# Mutating a nanobody against a Colwellia solute-binding protein

The target was a solute-binding protein family 3/N-terminal domain-containing protein from Colwellia.

Target sequence: MSKILSGLLFTYLLLFSTVSTAQQVIKVGVGNFPPYFIEKGTQGLFVEIIDEIFKKLPQYKVQYIPMSNNRILHEINYGKSIDVASNVFPSSKVKAYLSEPVFRFRDVAVSKKSAQLIINNISDLQGKSIVAYQGATELLGEQFKNIAKENTKYSEHAHPKDTTQLMLSGEKVIRVGDINVFWYDLNNKYYSDEASIARNNFTVHYLWPFTYSNMAFKDKSLKDAVNKVIKELKQNGSIEKIYASHEMQK

Starting nanobody, numbered sequentially along the chain: EVQLLESGGGLVQPGGSLRLSCAASGFTFSNSDMSWVRQAPGKGPEWVSGIGGSDDDTYYADSVKGRFTISRDNSKNTLYLQMNSLRAEDTAVYYCARLLGSGPRYYWGYRGQGTLVTVSS

In silico complex, binder last:
């Protein structure tokens, strides 16, 4: 009796101990800039893209680790708290393997529809009342830099989200910055139902192309696997579908 | 207008110390991610140290960890780099930099001429 019971118990414990669904945990450093990363980096547009990628790589389990852009660049180069960094530019010259470009965003000019502005080119911004994020003159090209330099009604604000408020209050007429950050800030001000109505009160002036960024990897084999998936998701339209759901809300 | 003005460089012997300062104006200094970047003659820029805008967390390149200390004084809008146990390979022009951008879009921007540190016997 005891030998048979001991044998059955040992076999039962071995069967439970042989559950082999072990996924390798991949620690991904993510930002804290809505709507791309929200809820401490567990949700957002860029999280949806990363989630879609890793659905095709089920041997890995992603753990999102929120951190500042400064910390992300440090950790991917010198730290050990992440395996992968999100939203990295080639100009950052990180000591890591860059993916294909996979993240995109767009700076725009926004004005109230009631202002009846017609802005087709960057030159049409000359002399206008403009608020932008800090660094816009360095990021948006020489023509914009020159227009801003000679314009006493141009200012940059340290907190990008406050550029929305300055335009909404009428202190500034034109807000220059990321379009999805603008819509997110607007939604927070008006709470969902009213924000949908309020969107119709604004004109978006598309003056700049899309900007793209990459994932950065400490491990080259992981980068190569992710790149293959990125190419697949671009080719089958999955990435575009995610962007469409965030950029063209009905 | 944004300005970053580095100072405190000079000639120093190996093993010596220097304290660099960066006077900042034209932006909200206390909320900005700041760093020091150096460029040795004939080489590309090298990130040295960073300090976070919200929590004042500090970060260091392996080449300087334990020898350099980044700090800031928000009441004076000033960033500091205390450099101890200096070595010949620390010879470079040192720039302070801030992280610029819209949230998702960013880069390290610097606008000063830098301050030269020469470590030589």
């Amino acid at each position: 009796m005891s030998k048979i019971l001991s044998g059955l118990l040992f076999t039962y414990l071995l069967l439970f101990s042989t559950v082999s669904t072990a996924q390798q945990v991949i620690k991904v450093g993510v930002g804290n800039f809505p709507p791309y990363f929200i809820e401490k980096g567990t949700q957002g547009l860029f999280v949806e893209i990363i989630d879609e990628i890793f659905k095709k790589l089920p041997q890995y389990k992603v753990q999102y680790i929120p951190m500042s852009n400064n910390r992300i660049l440090h950790e991917i180069n010198y730290g050990k708290s992440i395996d992968v960094a999100s939203n990295v530019f080639p100009s950052s010259k990180v000591k890591a393997y860059l993916s294909e470009p996979v993240f995109r965003f767009r700076d725009v000019a926004v004005s109230k529809k009631s202002a009846q502005l017609i802005i087709n080119n960057i030159s049409d911004l000359q002399g206008k009342s403009i608020v932008a994020y800090q660094g816009a003159t360095e990021l948006l090209g020489e023509q914009f830099k020159n227009i801003a330099k000679e314009n006493t009604k141009y200012s940059e604000h340290a907190h990008p989200k406050d550029t929305t408020q300055l335009m909404l209050s009428g202190e500034k007429v034109i807000r220059v910055g990321d379009i999805n950050v603008f819509w997110y800030d607007l939604n927070n001000k008006y709470y969902s139902d009213e924000a949908s109505i309020a969107r119709n009160n604004f004109t978006v002036h598309y003056l700049w192309p899309f900007t793209y960024s990459n994932m950065a990897f400490k491990d080259k084999s992981l980068k190569d696997a992710v790149n293959k998936v990125i190419k697949e998701l671009k080719q089958n339209g999955s990435i575009e579908k995610i962007y469409a759901s965030h950029e063209m809300q009905k | 207008e944004v300005q970053l003005l580095e100072s405190g460089g000079g000639l120093v012997q190996p093993g010596g110390s220097l304290r660099l300062s960066c006077a900042a104006s034209g932006f909200t200094f206390s909320n900005s991610d700041m760093s020091w970047v150096r460029q040795a003659p004939g080489k590309g820029p090298e990130w040295v140290s960073g300090i976070g805008g919200s929590d004042d967390d500090t970060y260091y390149a392996d080449s300087v960890k334990g020898r350099f200390t980044i700090s800031r004084d928000n009441s004076k809008n000033t960033l500091y780099l205390q450099m101890n146990s200096l070595r010949a390979e620390d010879t470079a022009v040192y720039y302070c930099a801030r992280l610029l951008g819209s949230g998702p879009r960013y880069y390290w921007g610097y606008r000063g001429q830098g301050t030269l540190v020469t470590v030589s016997s």

All structures and binding effects described here were predicted by computation, and none is an experimental finding.

## 1. G26T and L100H

The first candidate combined G26T in CDR1 with L100H in CDR3 and ranked level with the starting design, which remained the incumbent. Binder position 26 had no lasting contact with the target as either glycine or threonine. Leu100 had rested against target Gly135, whereas histidine only grazed that residue and Gln134.

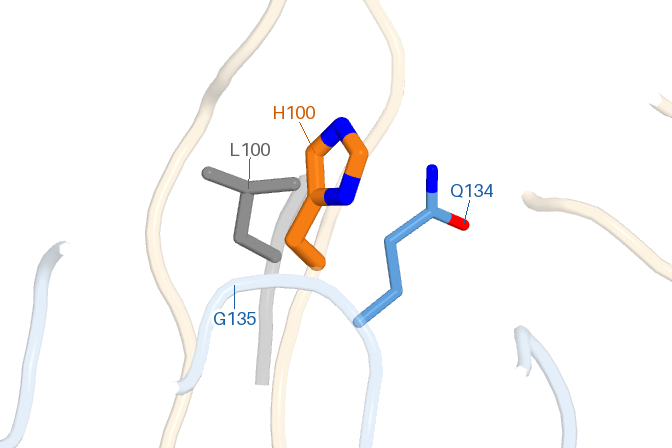
L100H beside target Gln134 and Gly135, with the old side chain in gray, the new one in orange and target residues in blue. Throughout, dashed lines are the polar contacts of just the one model drawn; the text goes by what most predictions agree on, which may be fewer bonds.

## 2. G101D

The CDR3 mutation G101D was expected to enhance affinity. Gly101 had formed a backbone-to-backbone hydrogen bond with target Gln134. Aspartate instead lay against target Asn69 and hydrogen-bonded to it. A carboxylate is a good acceptor for an asparagine amide, so the new side chain may have tied the loop more firmly to this target helix. The candidate became the incumbent.

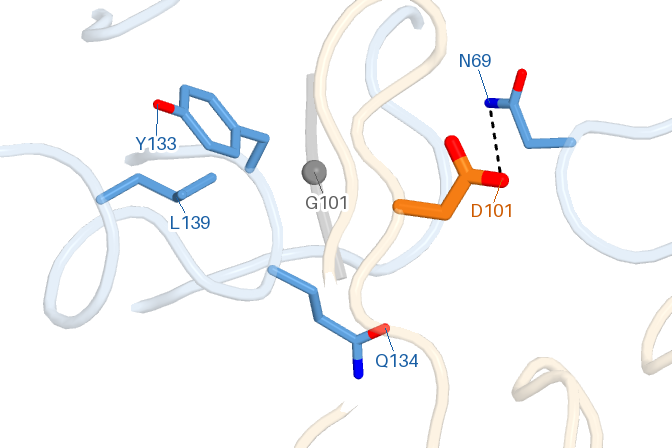
G101D among target Asn69, Tyr133, Gln134 and Leu139.

## 3. N31Q and M34Y

Together, the CDR1 mutations N31Q and M34Y were computed to be neutral. Asn31 had only skimmed target Ala158 and His159, while the longer glutamine hydrogen-bonded to His159. Binder Tyr34 made marginal contact with target Asn70. Losses elsewhere, including a salt bridge from binder Arg111 to target Glu138, may have offset the new bond. Neither mutation was kept.

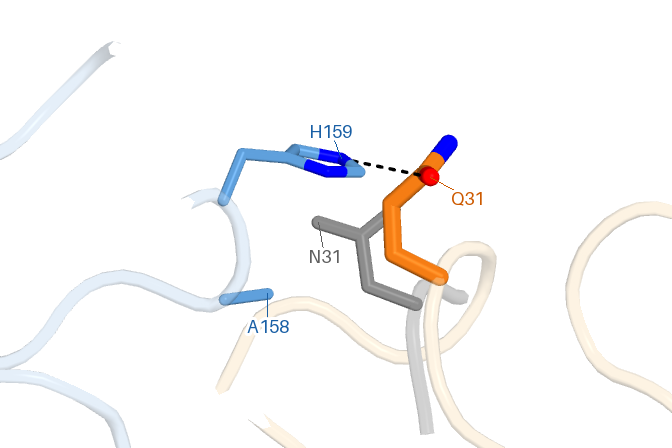
N31Q next to target Ala158 and His159.

## 4. G103M

G103M was predicted to destabilize the complex severely and was discarded. In the incumbent, the backbone of Gly103 in CDR3 hydrogen-bonded to target Asn69. With methionine, the binder could not be placed reliably, so no new contacts could be read. Glycine needs little room and adopts backbone angles that other residues resist, and either property may have mattered here.

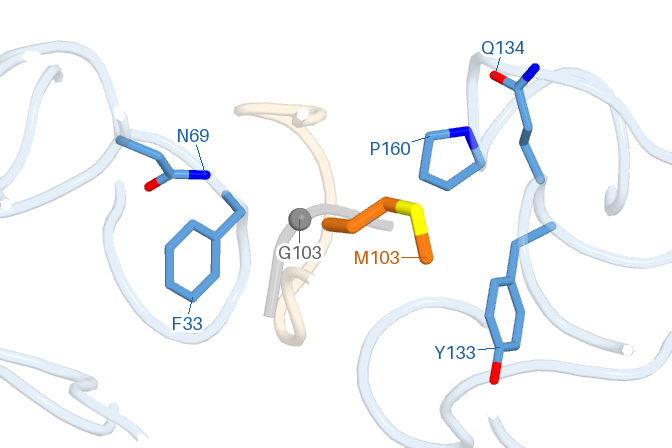
G103M with target Phe33, Asn69, Tyr133, Gln134 and Pro160.

## 5. Y106Q

The candidate carrying Y106Q ranked far worse than the incumbent and was dropped. Tyr106 in CDR3 had nestled against target Asn69, Leu73 and Phe89 while hydrogen-bonding to the backbone of Asn87. The glutamine variant yielded no trustworthy binding geometry. Glutamine can form hydrogen bonds, but it probably could not replace the reach and broad nonpolar face of the ring.

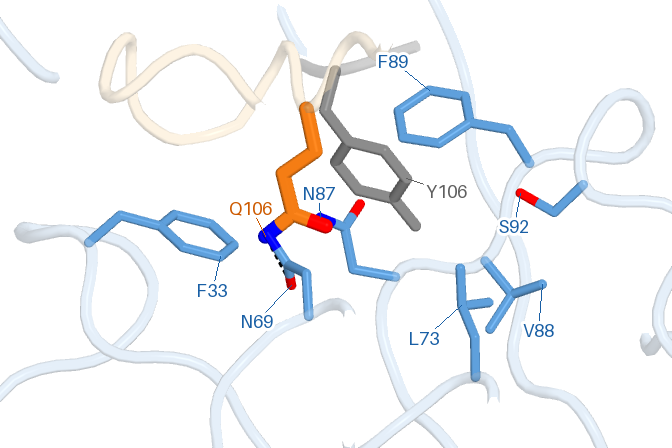
Y106Q with target residues including Asn69, Leu73, Asn87 and Phe89.

## 6. L99Y

L99Y, in CDR3, was computed to be unfavorable. Tyrosine touched target Asn70 just as leucine had, so its extra bulk and hydroxyl found no new partner. Meanwhile, binder Trp108 lost contact with target Asn70, and binder Arg111 lost its salt bridge to target Glu138. These shifts did not clearly explain the result. The incumbent stood.

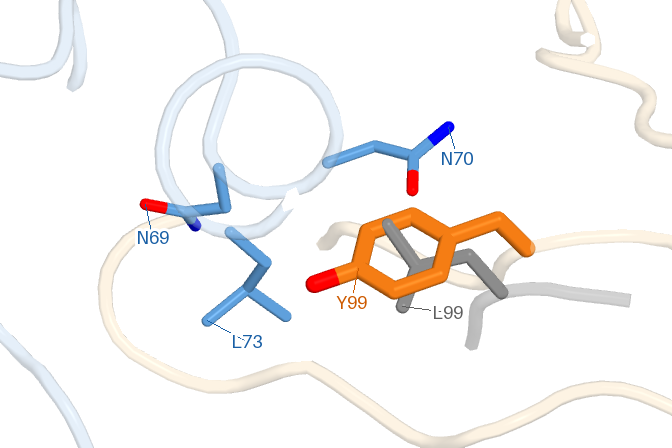
L99Y beside target Asn69, Asn70 and Leu73.

## 7. P104I and W108Y

Pairing P104I with W108Y in CDR3 was expected to reduce affinity. Isoleucine preserved the proline's contacts with target Phe33, Tyr36, Phe105 and Asp178, along with its backbone hydrogen bond to Asn87. Binder Trp108 had leaned on target Asn70 and Leu73, and tyrosine kept the Leu73 contact while hydrogen-bonding to Asn70. This candidate alone could not assign the penalty to either mutation, and the pair was rejected.

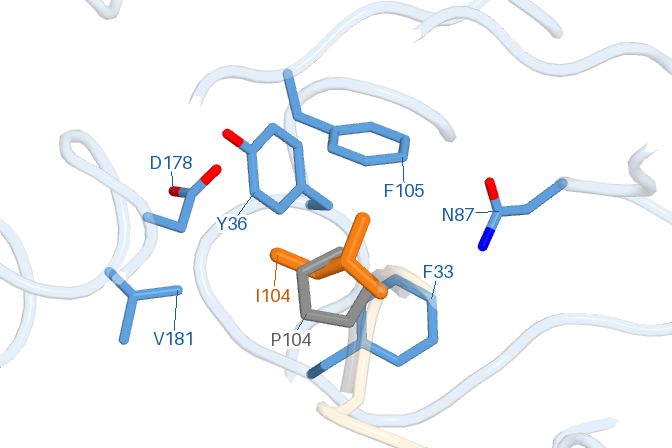
P104I with target residues including Phe33, Tyr36, Asn87 and Phe105.

## 8. P104I

On its own, P104I left predicted affinity essentially unchanged, and the incumbent was retained. Isoleucine again met the same aromatic cluster on the target and kept the backbone bond to target Asn87. Another nonpolar side chain was therefore tolerated in this background, which suggested that the preceding penalty came from W108Y or from the combination.

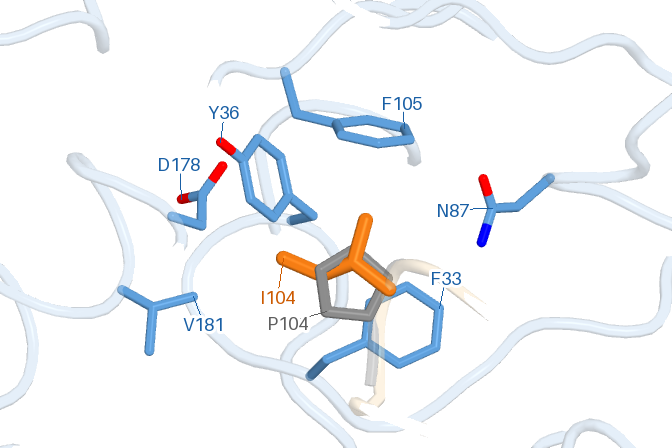
P104I among target Phe33, Tyr36, Asn87, Phe105, Asp178 and Val181.

## 9. L99F and Y107Q

The CDR3 mutations L99F and Y107Q were together predicted to stabilize the complex. Leu99 had touched only Asn70 on the target, whereas phenylalanine spread across Asn69, Asn70 and Leu73. Tyr107 had merely brushed target Leu139, while glutamine settled against it and hydrogen-bonded to the backbone of Glu138. In CDR1, binder Thr28 gained contacts with target Gln134 and Ala158, and binder Asp33 gained a hydrogen bond to target Ser68.

A ring without tyrosine's hydroxyl may have suited the helix surface, and a flexible amide may have suited the target backbone, but neither mutation was tested alone. Both were carried forward with G101D in the new incumbent.

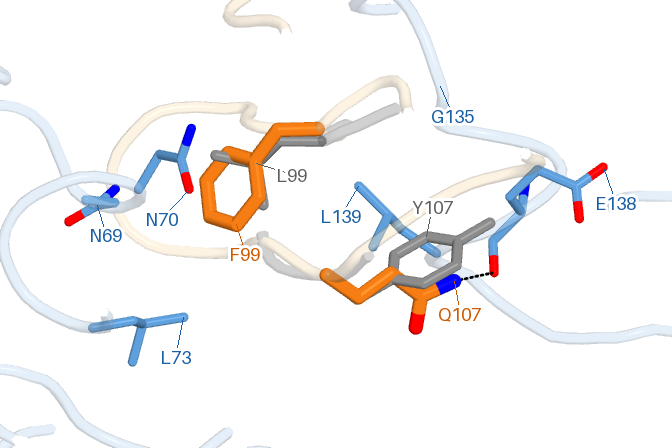
L99F and Y107Q with target Asn69, Asn70, Leu73, Gly135, Glu138 and Leu139.

## 10. W108Y

W108Y ranked about the same as the new incumbent and was not adopted. Tryptophan had rested on target Asn70, and tyrosine hydrogen-bonded to it instead. In this background, trading ring surface for a polar interaction appeared to be an even exchange.

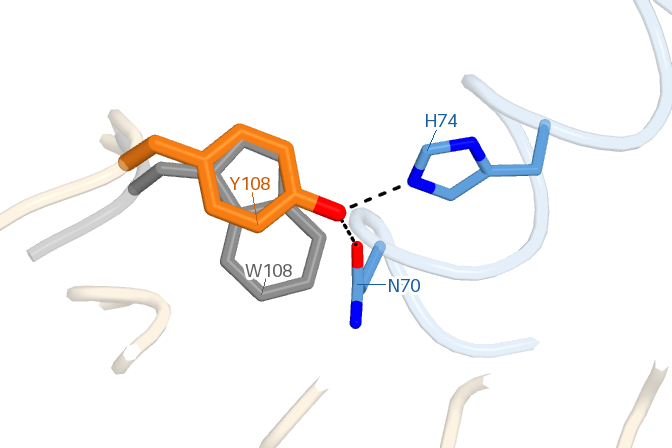
W108Y near target Asn70 and His74.

## 11. P104I

Introduced into the incumbent that now carried Phe99 and Gln107, P104I was computed to be unfavorable. Isoleucine kept the proline's contacts and also reached target Phe46, but binder Asp33 lost its hydrogen bond to target Ser68. The local contacts did not explain the penalty. Because the same mutation had been neutral earlier, its effect seemed to depend on the rest of the loop. Proline was retained.

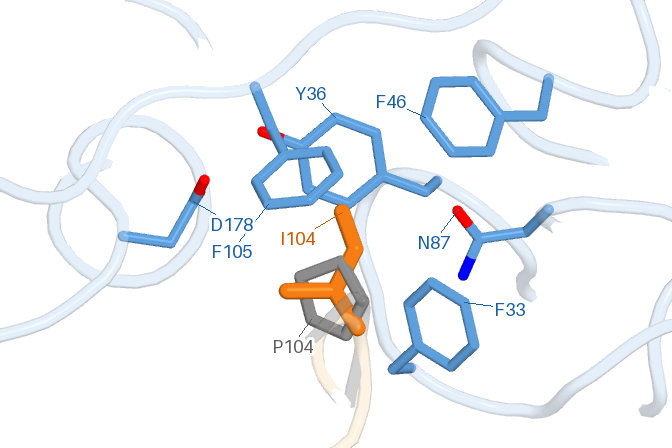
P104I with target Phe33, Tyr36, Phe46, Asn87, Phe105 and Asp178.

## 12. D33Y

The CDR1 mutation D33Y was expected to reduce affinity and was not kept. Tyrosine maintained the aspartate's contact with target Asn70 but not its hydrogen bond to Ser68. Binder Thr28 also lost its backbone bond to target Gln134 and its contact with Ala158, and binder Tyr59 lost a hydrogen bond to target Asn70. The bulky ring plausibly disturbed a polar network that accommodated the short carboxylate.

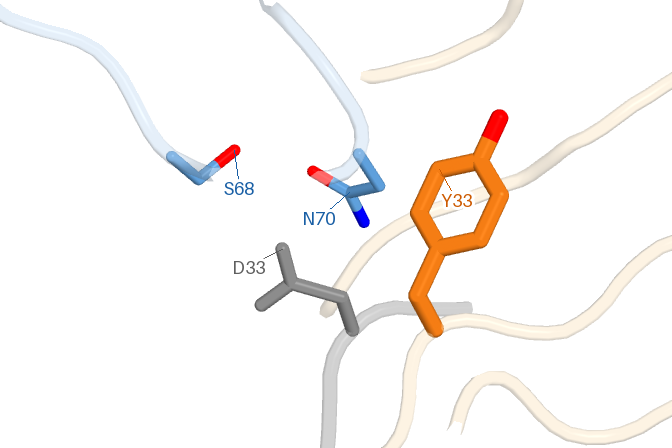
D33Y beside target Ser68 and Asn70.

## 13. L100G

With L100G, the candidate ranked far worse, leaving the incumbent in place. Leu100 had lain against target Glu138 and Leu139, while glycine made only glancing contact with target Gln134, Gly135 and Leu139. The same Thr28 contacts in the binder's CDR1 disappeared again. Removing the side chain probably cost nonpolar packing and may also have made CDR3 too flexible.

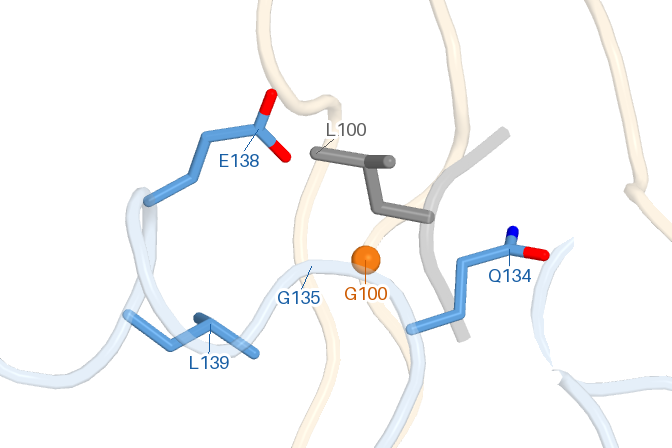
L100G with target Gln134, Gly135, Glu138 and Leu139.

## 14. G52D and W108Y

No appreciable change in affinity was predicted for G52D combined with W108Y. Gly52 in CDR2 had made no persistent target contact, whereas aspartate hydrogen-bonded to target Ser68. Binder Asp33, however, lost its own bond to that serine and its contact with target Asn70, so one carboxylate apparently just replaced another. Binder Tyr108 again hydrogen-bonded to target Asn70. The incumbent was unchanged.

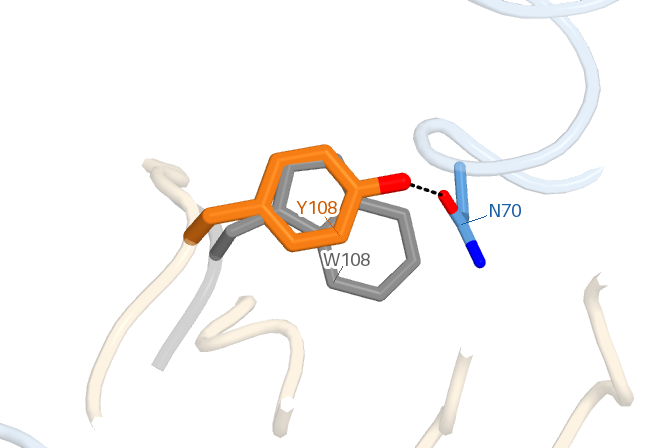
W108Y next to target Asn70.

## 15. S32F and P104V

S32F and P104V together were predicted to destabilize the complex. Ser32 in CDR1 had hydrogen-bonded to target Gln134, whereas phenylalanine only leaned against it, and binder Thr28 lost its backbone bond to Gln134 and its contact with target Ala158. Valine reproduced the contacts of binder Pro104. The lost hydrogen bonds offered one explanation, but replacing this proline had already been costly in the same background, so either mutation could have contributed. Both were discarded.

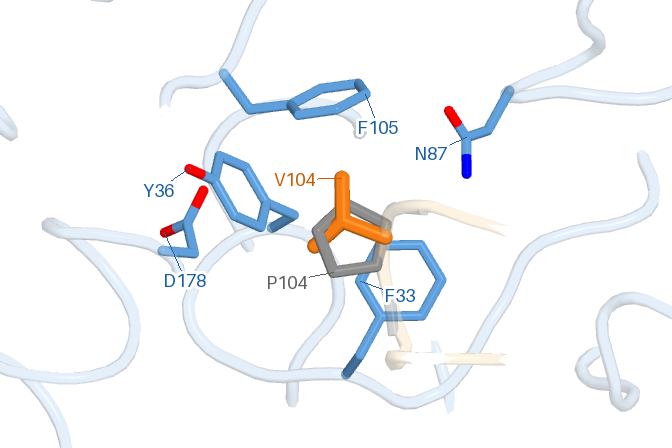
P104V among target Phe33, Tyr36, Asn87, Phe105 and Asp178.

## 16. S35T and L100F

The combination of S35T and L100F ranked worse and was rejected. Ser35 had scarcely reached target Asn70, while threonine hydrogen-bonded to it. Phenylalanine at binder position 100 kept contact with target Glu138 but exchanged Leu139 for Gly135. The CDR1 contacts gained in candidate 9 were also lost. Leaving the nonpolar surface of target Leu139 may have hurt, although the effects of the two mutations were not separated.

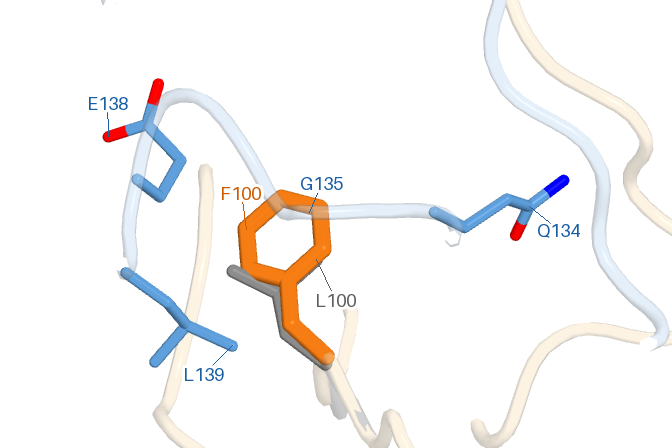
L100F with target Gln134, Gly135, Glu138 and Leu139.

## The final design and what the target favors

The best design was candidate 9, carrying L99F, G101D and Y107Q. It ranked far better than the starting nanobody, and its interface was predicted with moderate confidence.

Final sequence: EVQLLESGGGLVQPGGSLRLSCAASGFTFSNSDMSWVRQAPGKGPEWVSGIGGSDDDTYYADSVKGRFTISRDNSKNTLYLQMNSLRAEDTAVYYCARFLDSGPRYQWGYRGQGTLVTVSS

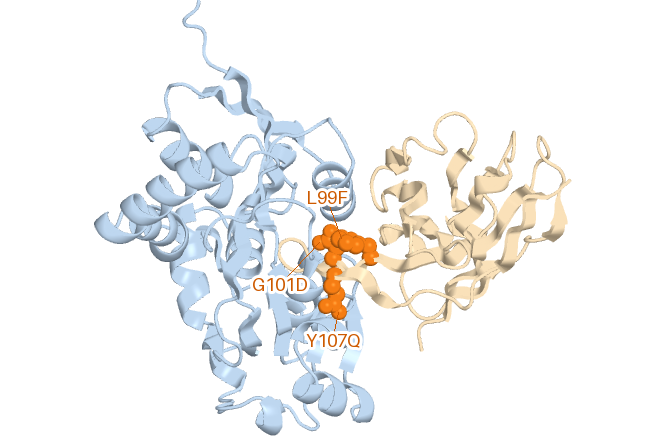
The whole final complex, with the target in pale blue, the binder in pale orange and side chains that differ from the start as orange spheres.

The predictions favored an interface carried mainly by CDR3. Glycine at binder position 103, tyrosine at 106 and leucine at 100 appeared most important to preserve, since each had a replacement with a large computed penalty. Against the target helix bearing Asn69, the preferred binder residues were a hydrogen-bonding aspartate at 101 and a nonpolar phenylalanine at 99, the latter supported only together with glutamine at 107. Proline at 104 was the most dependable match for the target's aromatic cluster. Binder Arg105 formed a salt bridge with target Asp107 but was never varied.

In CDR1, the predictions favored keeping small polar residues at 28, 32 and 33, within reach of target Gln134 and Ser68. They argued against bulk at binder positions 103 and 33, tyrosine at 99, and removal of the ring at 106 or the side chain at 100. A new hydrogen bond was not enough to raise predicted affinity, as several candidates gained one while giving up existing contacts and ranked no better.